How can a binder cover a patch where greasy side chains lie among charges of both signs? This site on a NUDIX hydrolase from Micrococcales poses that problem to a nanobody, since burying a charge is costly unless it finds a partner. All structures and binding outcomes here are computed, not measured.

Target: MSPSMVIAAGGIVVRVRAHGPELVLIHRPKYDDWSLPKGKVDPGEGIADAALREVEEETALRCELGDYVGTIVYTDETDSPKRTHYWLMSVVGERDFVPNREIDGRRWVSIDDATALLRRAEDRSLLDVITPAVALP

Starting nanobody: QVQLVESGGGLVQPGGRLRLSCAASGFTFSRYDMQWYRQSPGTERELVAAINFDGSDTDYGDSVKGRFTISRDNAKTTVYLEMNSLKPEDTATYYCSAFRGLRPYWGRGTQVTVSS

Modelled complex:
Amino acid sequence: MSPSMVIAAGGIVVRVRAHGPELVLIHRPKYDDWSLPKGKVDPGEGIADAALREVEEETALRCELGDYVGTIVYTDETDSPKRTHYWLMSVVGERDFVPNREIDGRRWVSIDDATALLRRAEDRSLLDVITPAVALP
Amino acid sequence: QVQLVESGGGLVQPGGRLRLSCAASGFTFSRYDMQWYRQSPGTERELVAAINFDGSDTDYGDSVKGRFTISRDNAKTTVYLEMNSLKPEDTATYYCSAFRGLRPYWGRGTQVTVSS
Repeated sequence: MSPSMVIAAGGIVVRVRAHGPELVLIHRPKYDDWSLPKGKVDPGEGIADAALREVEEETALRCELGDYVGTIVYTDETDSPKRTHYWLMSVVGERDFVPNREIDGRRWVSIDDATALLRRAEDRSLLDVITPAVALP
Repeated sequence: QVQLVESGGGLVQPGGRLRLSCAASGFTFSRYDMQWYRQSPGTERELVAAINFDGSDTDYGDSVKGRFTISRDNAKTTVYLEMNSLKPEDTATYYCSAFRGLRPYWGRGTQVTVSS
């Protein structure tokens, strides 16, 4: 509640596989990291609508909202505080993934692999919350 | 009311084949990924096959790859499991499942028995 809180939104896109649930991460070449798809909410845009838009822009996956997961608050390299809202999501359409300078990879990964790839503890904590809810056979 | 109704199970000889069907109602079928699971007495339920909402992507358990094929017909709101080269180890109750986000729906199951 320092000045200029940035509001962002993203998604945990989930599918079921024989080896368990998988989710989507995107690769950012600037940081050489894998992260959850997310981006800033546009002026006048609803936060849930921003989550769906950013996920489609970054992954080429058109999704529907599932359950709300929660928010992650952190301060970036410029000391700007950010609050990111996350939803579970399911794929309802897909376009060809086209790499660019900001995002050059998209990968479906297991929960365990996502835990190993995500560098922020706050992001990893989101996976702890969703694990028991996703595995319901 | 969501309903998933499996059919097509039965008794079959080793090496035989069966086709299971799962008729779905009460939800927008074309938006759901669908799965087949199976369970034998005394074991945990295992995923046999999965198919995404439009049928473009499939996955199989290691023990059934190359022998089983999942498919769907969104116009008929039905998912299928073609089972070839059946083995006694395939004996189980087979369940159809619909998954979207965190809310799986389950059918009541159909029995498949592979016995000489």

Numbering is sequential along each chain, not an antibody scheme. Edited residues belong to the binder, and their contact partners to the target. The parent is the best design so far.

## Mutant 1

Asp59 touches target Arg17 and hydrogen-bonds to the Ala18 backbone; Leu102 touches Leu88 and Val134. What verdict would you give aspartate 59 to tyrosine with leucine 102 to tyrosine?

Prediction: Unfavourable; modelled binding falls sharply. No reliable pose emerges, and neither edit can be blamed alone.

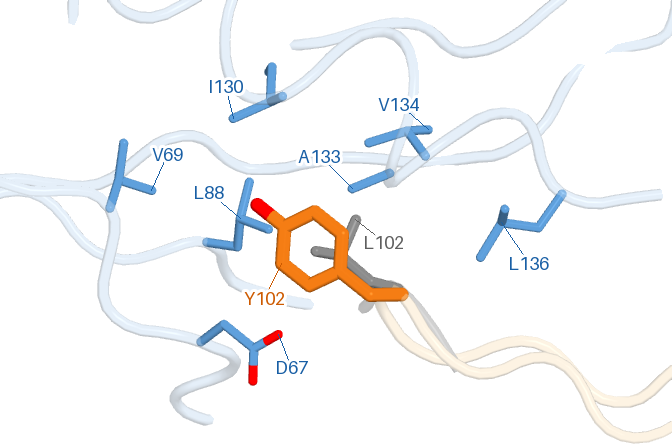
Leucine 102 (gray) to tyrosine (orange), overlaid on the parent's pose, with target Leu88 and Val134 (blue). These views use one predicted model apiece and draw its polar contacts as dashes; a bond that most other predictions lack is treated as absent in the text.

## Mutant 2

Asp57, in CDR2, forms salt bridges with target Arg15 and Arg17. Does aspartate 57 to glutamate leave binding intact?

Prediction: No, computed binding is badly impaired, and the pose is uncertain. Charge is conserved, so side-chain length probably matters.

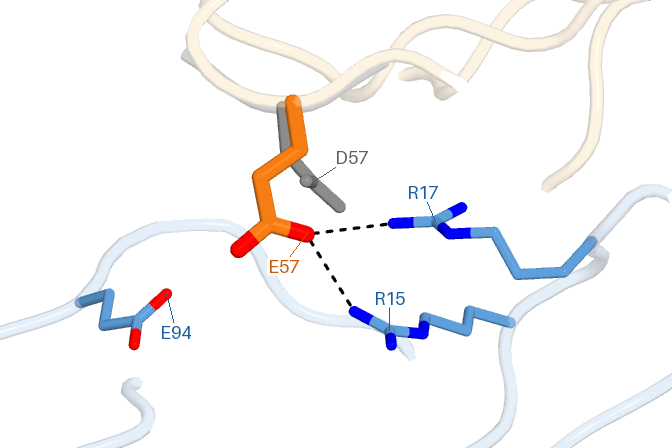
Aspartate 57 to glutamate, with target Arg15, Arg17 and Glu94.

## Mutant 3

The backbone of Gly101, in CDR3, hydrogen-bonds to target Ser90. What would you anticipate from glycine 101 to aspartate?

Prediction: An improvement, making this the parent. Asp101 sits near the like charge of Glu64, which cannot explain the gain. Binder Leu102 adds contacts with Met89 and Ser90, so the loop may settle better.

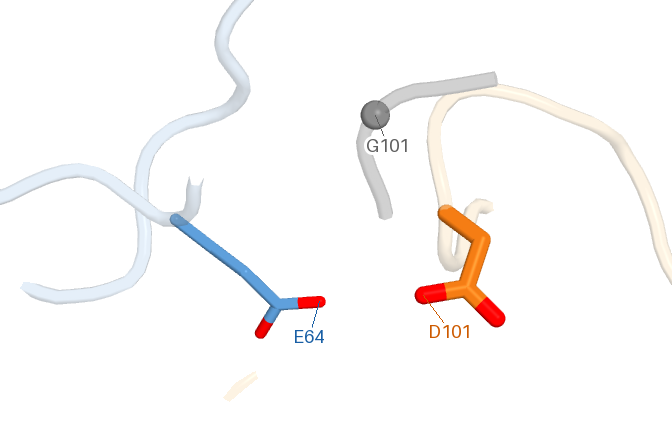
Glycine 101 to aspartate near target Glu64, with the old binder overlaid on the new pose.

## Mutant 4

Asp33, in CDR1, only grazes target Arg15. How does aspartate 33 to tyrosine alter recognition?

Prediction: Recognition worsens. Tyr33 rests against Arg15 and Val16, but the pose shifts, separating binder Tyr32 from Glu64 and binder Leu47 from Arg17. Accommodating the ring apparently costs more than it gains.

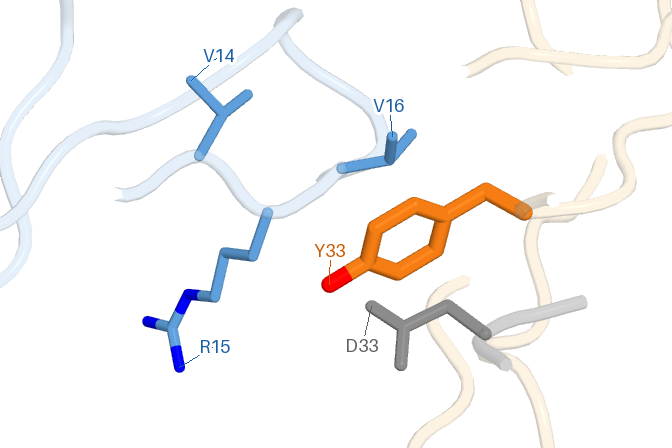
Aspartate 33 to tyrosine, with target Val14, Arg15 and Val16.

## Mutant 5

Tyr32 touches and hydrogen-bonds to target Glu64. Is the tyrosine 32 to arginine mutant worse than the parent?

Prediction: No, it is better and is carried forward. Arg32 forms a salt bridge with Glu64, plausibly a better match for that acid. Binder Asp101 leaves Glu64 and hydrogen-bonds to the Asp67 backbone, despite their like charges.

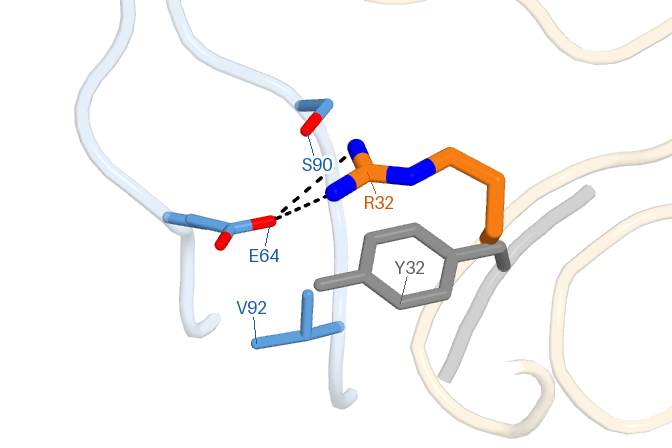
Tyrosine 32 to arginine, with target Glu64, Ser90 and Val92.

## Mutant 6

Leu102 now nestles against target Val14, Pro21 and Ile130. What would you expect from leucine 102 to glycine?

Prediction: Expect much weaker binding. Gly102 makes a backbone hydrogen bond with Thr131, the pose moves, and binder Arg103 loses its salt bridge to Asp67. Leucine probably serves as a hydrophobic anchor.

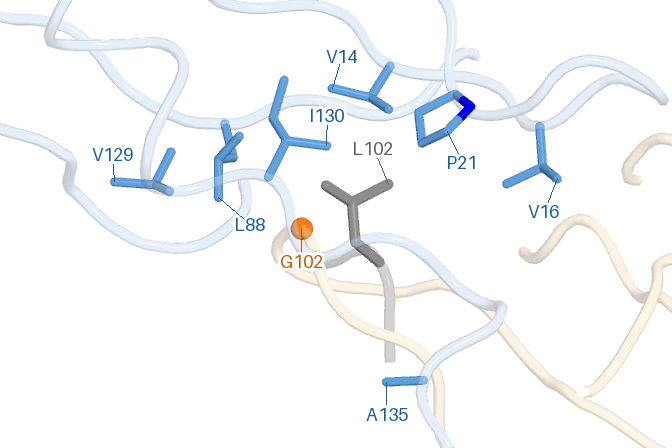
Leucine 102 to glycine, with target Val14, Pro21 and Ile130.

## Mutant 7

Asp57 pairs with target Arg15 and Arg17; Asp101 touches Gly66, Asp67 and Leu88. How would you judge aspartate 57 to isoleucine with aspartate 101 to glycine?

Prediction: Unfavourable; computed binding drops steeply, with no dependable pose. Isoleucine cannot form salt bridges and glycine undoes an earlier gain, so both may contribute.

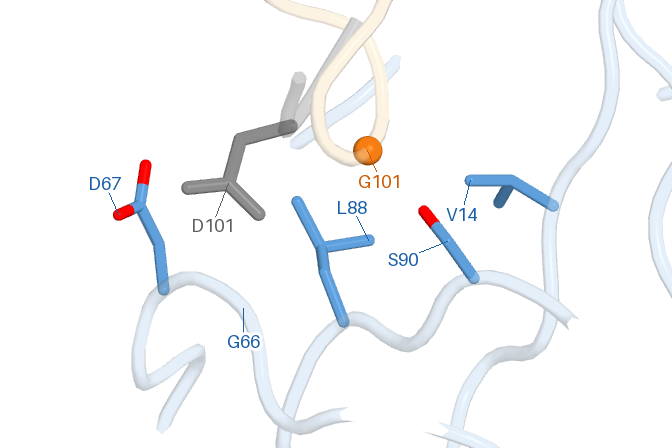
Aspartate 101 to glycine, with target Gly66, Asp67 and Leu88.

## Mutant 8

Asp57 bridges the two target arginines, while Leu102 meets Val14, Pro21 and Ile130. Does aspartate 57 to glutamine with leucine 102 to methionine preserve binding?

Prediction: No, modelled binding is impaired. Gln57 offers only a hydrogen bond to Arg17, and Met102 touches Val14 and Leu88. Lost charge pairing, altered packing or both could be responsible.

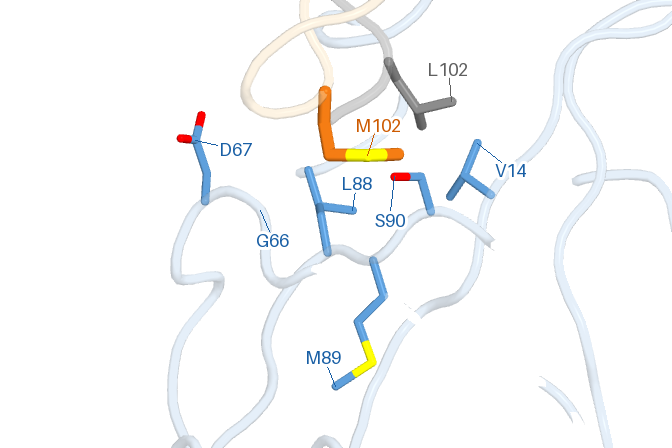
Leucine 102 to methionine near target Val14 and Leu88, with the old binder overlaid on the new pose.

## Mutant 9

Phe53, in CDR2, lies across target Val91, Val92 and Gly93. If you tried phenylalanine 53 to aspartate, what would follow?

Prediction: A decline. Asp53 hydrogen-bonds to the Glu94 backbone but approaches its negative charge. The pose shifts, and binder Asp101 loses its bond to Asp67. This strand seems to suit a nonpolar ring.

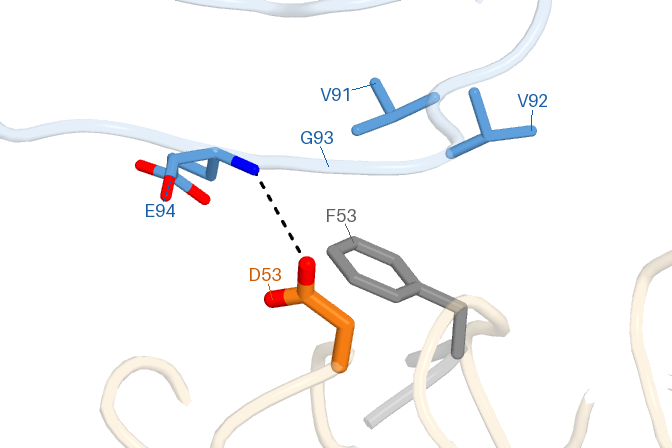
Phenylalanine 53 to aspartate, with target Val91 through Glu94.

## Mutant 10

Leu102 contacts target Val14, Pro21 and Ile130. How does leucine 102 to histidine change recognition?

Prediction: Recognition worsens greatly. His102 lies against Gly66 and Leu88 instead, and binder Asp101 loses its Gly66 contact and Asp67 hydrogen bond. The polar ring likely fits leucine's greasy site poorly.

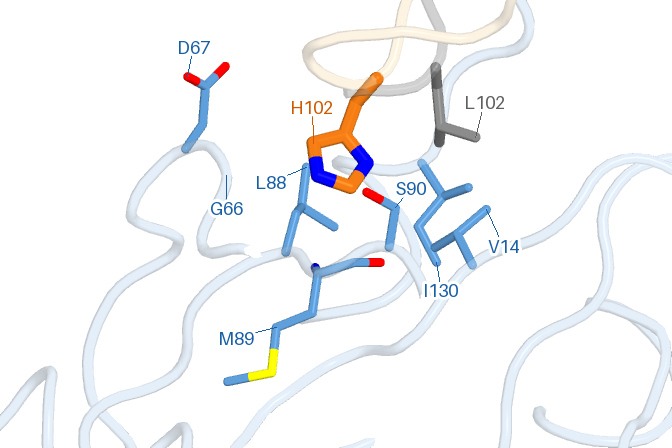
Leucine 102 to histidine, with target Val14, Gly66, Leu88 and Ile130.

## Mutant 11

In CDR1, Arg31 touches target Val92 and Arg32 pairs with Glu64. Is arginine 31 to histidine with arginine 32 to lysine worse than the parent?

Prediction: No, it is better, and both edits stay. His31 keeps the Val92 contact and Lys32 the salt bridge, while binder Leu47 loses Arg17. These contacts do not explain the gain.

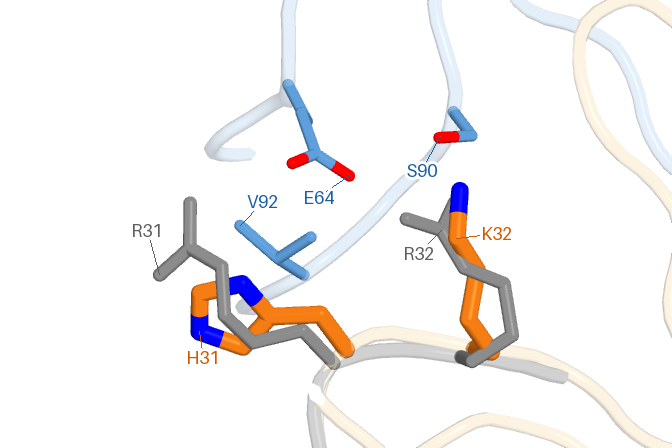
Arginine 31 to histidine and arginine 32 to lysine, with target Glu64 and Val92.

## Mutant 12

Ala50, in CDR2, brushes target Val16 and Arg17; Asp101 bonds to the Asp67 backbone. What would you expect from alanine 50 to leucine with aspartate 101 to methionine?

Prediction: Expect far weaker binding. Leu50 presses against Val16 and Arg17, and Met101 against Val14 and Leu88. The new packing may not repay losing the Asp67 bond and binder Leu102's contact with Pro21.

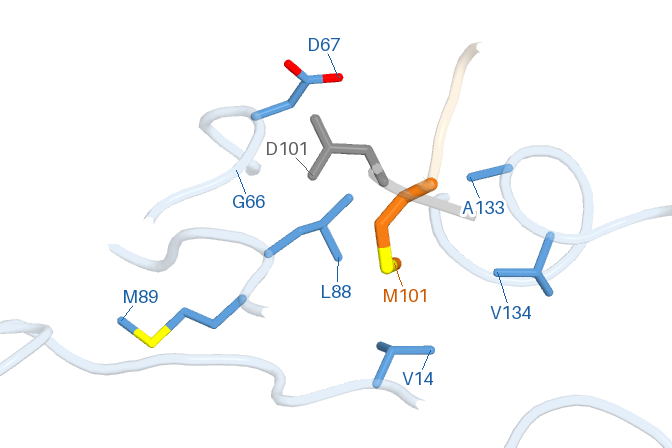
Aspartate 101 to methionine, with target Val14, Asp67 and Leu88.

## Mutant 13

Phe53 covers target Val91 through Gly93; Asp101 meets Gly66, Asp67 and Leu88. What is your verdict on phenylalanine 53 to asparagine with aspartate 101 to glutamate?

Prediction: Unfavourable; predicted binding plunges. Asn53 touches only Val92, bonding to its backbone. Glu101 stays near Asp67's charge without the compensating hydrogen bond. Either edit could account for the loss.

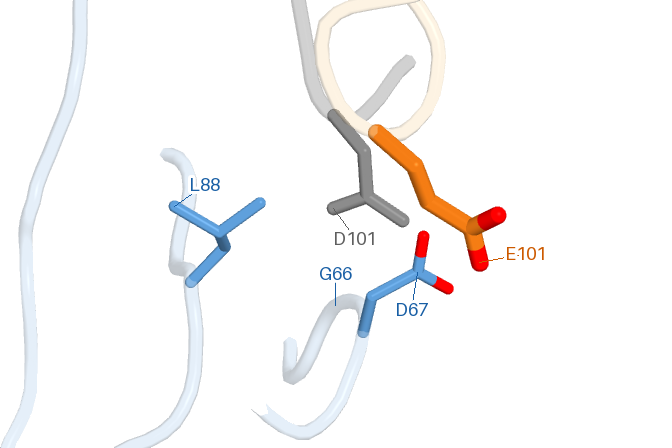
Aspartate 101 to glutamate, with target Gly66, Asp67 and Leu88.

## Mutant 14

Asp59, in CDR2, touches target Arg17 and bonds to the Ala18 backbone. Does aspartate 59 to leucine leave binding intact?

Prediction: No, modelled binding suffers severely. As with the mutant carrying tyrosine here, no trustworthy pose appears, suggesting a need for a small hydrogen-bond acceptor.

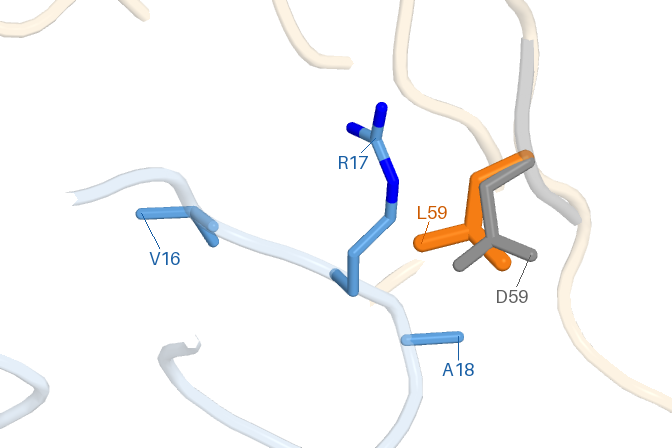
Aspartate 59 to leucine, overlaid on the parent's pose, with target Arg17 and Ala18.

## Mutant 15

Asp57 engages target Arg15 and Arg17, and Asp101 the Asp67 backbone. What would you anticipate from aspartate 57 to glutamate with aspartate 101 to tyrosine?

Prediction: A large decline. Glu57 keeps both salt bridges but approaches Glu94. Tyr101 packs broadly and bonds to the Ser90 backbone, while binder Leu102 loses Val14 and Pro21. Glu57 was harmful alone, so tyrosine's share is unclear.

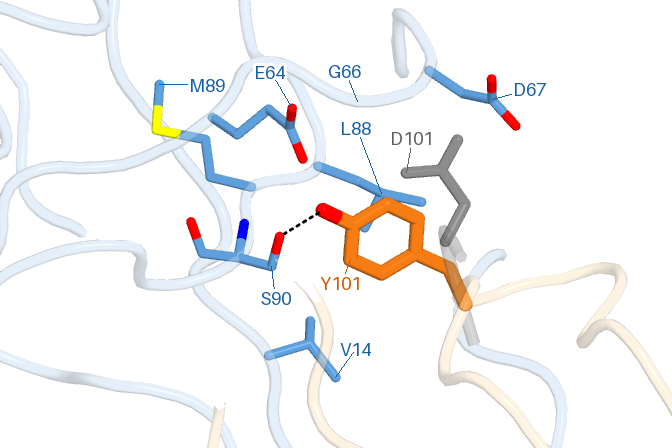
Aspartate 101 to tyrosine, with target Val14, Gly66, Leu88, Met89 and Ser90.

## What the target wants

Mutant 11 is the overall best, predicted to bind far better than the start through a confidently modelled interface. It carries arginine 31 to histidine, tyrosine 32 to lysine and glycine 101 to aspartate.

Final nanobody: QVQLVESGGGLVQPGGRLRLSCAASGFTFSHKDMQWYRQSPGTERELVAAINFDGSDTDYGDSVKGRFTISRDNAKTTVYLEMNSLKPEDTATYYCSAFRDLRPYWGRGTQVTVSS

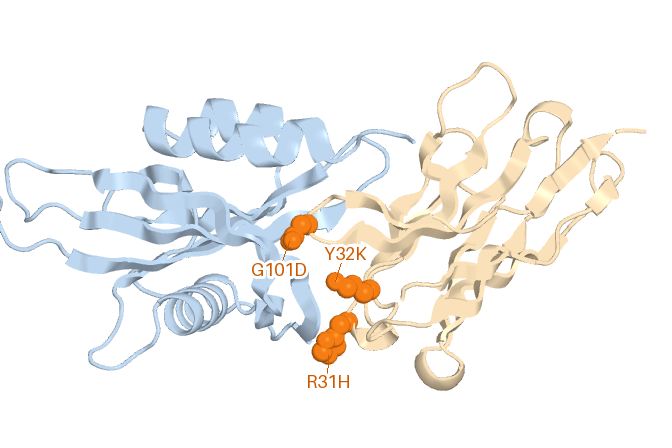
The final complex, with the target pale blue, the binder pale orange and the changed side chains as orange spheres.

The predictions favor two nonpolar binder anchors: Phe53 on target Val91 through Gly93, and Leu102 against Val14, Pro21 and Ile130. Around these, they favor short aspartates at binder position 57 for Arg15 and Arg17, at 59 for the Ala18 backbone, and at 101 for the Asp67 backbone. Position 32 suits a positive charge facing Glu64, with the best result from lysine alongside His31.

They argue against lengthening or replacing those aspartates, making either anchor polar or tiny, and placing a bulky ring at 33. Extra packing does not appear to pay when it displaces established contacts.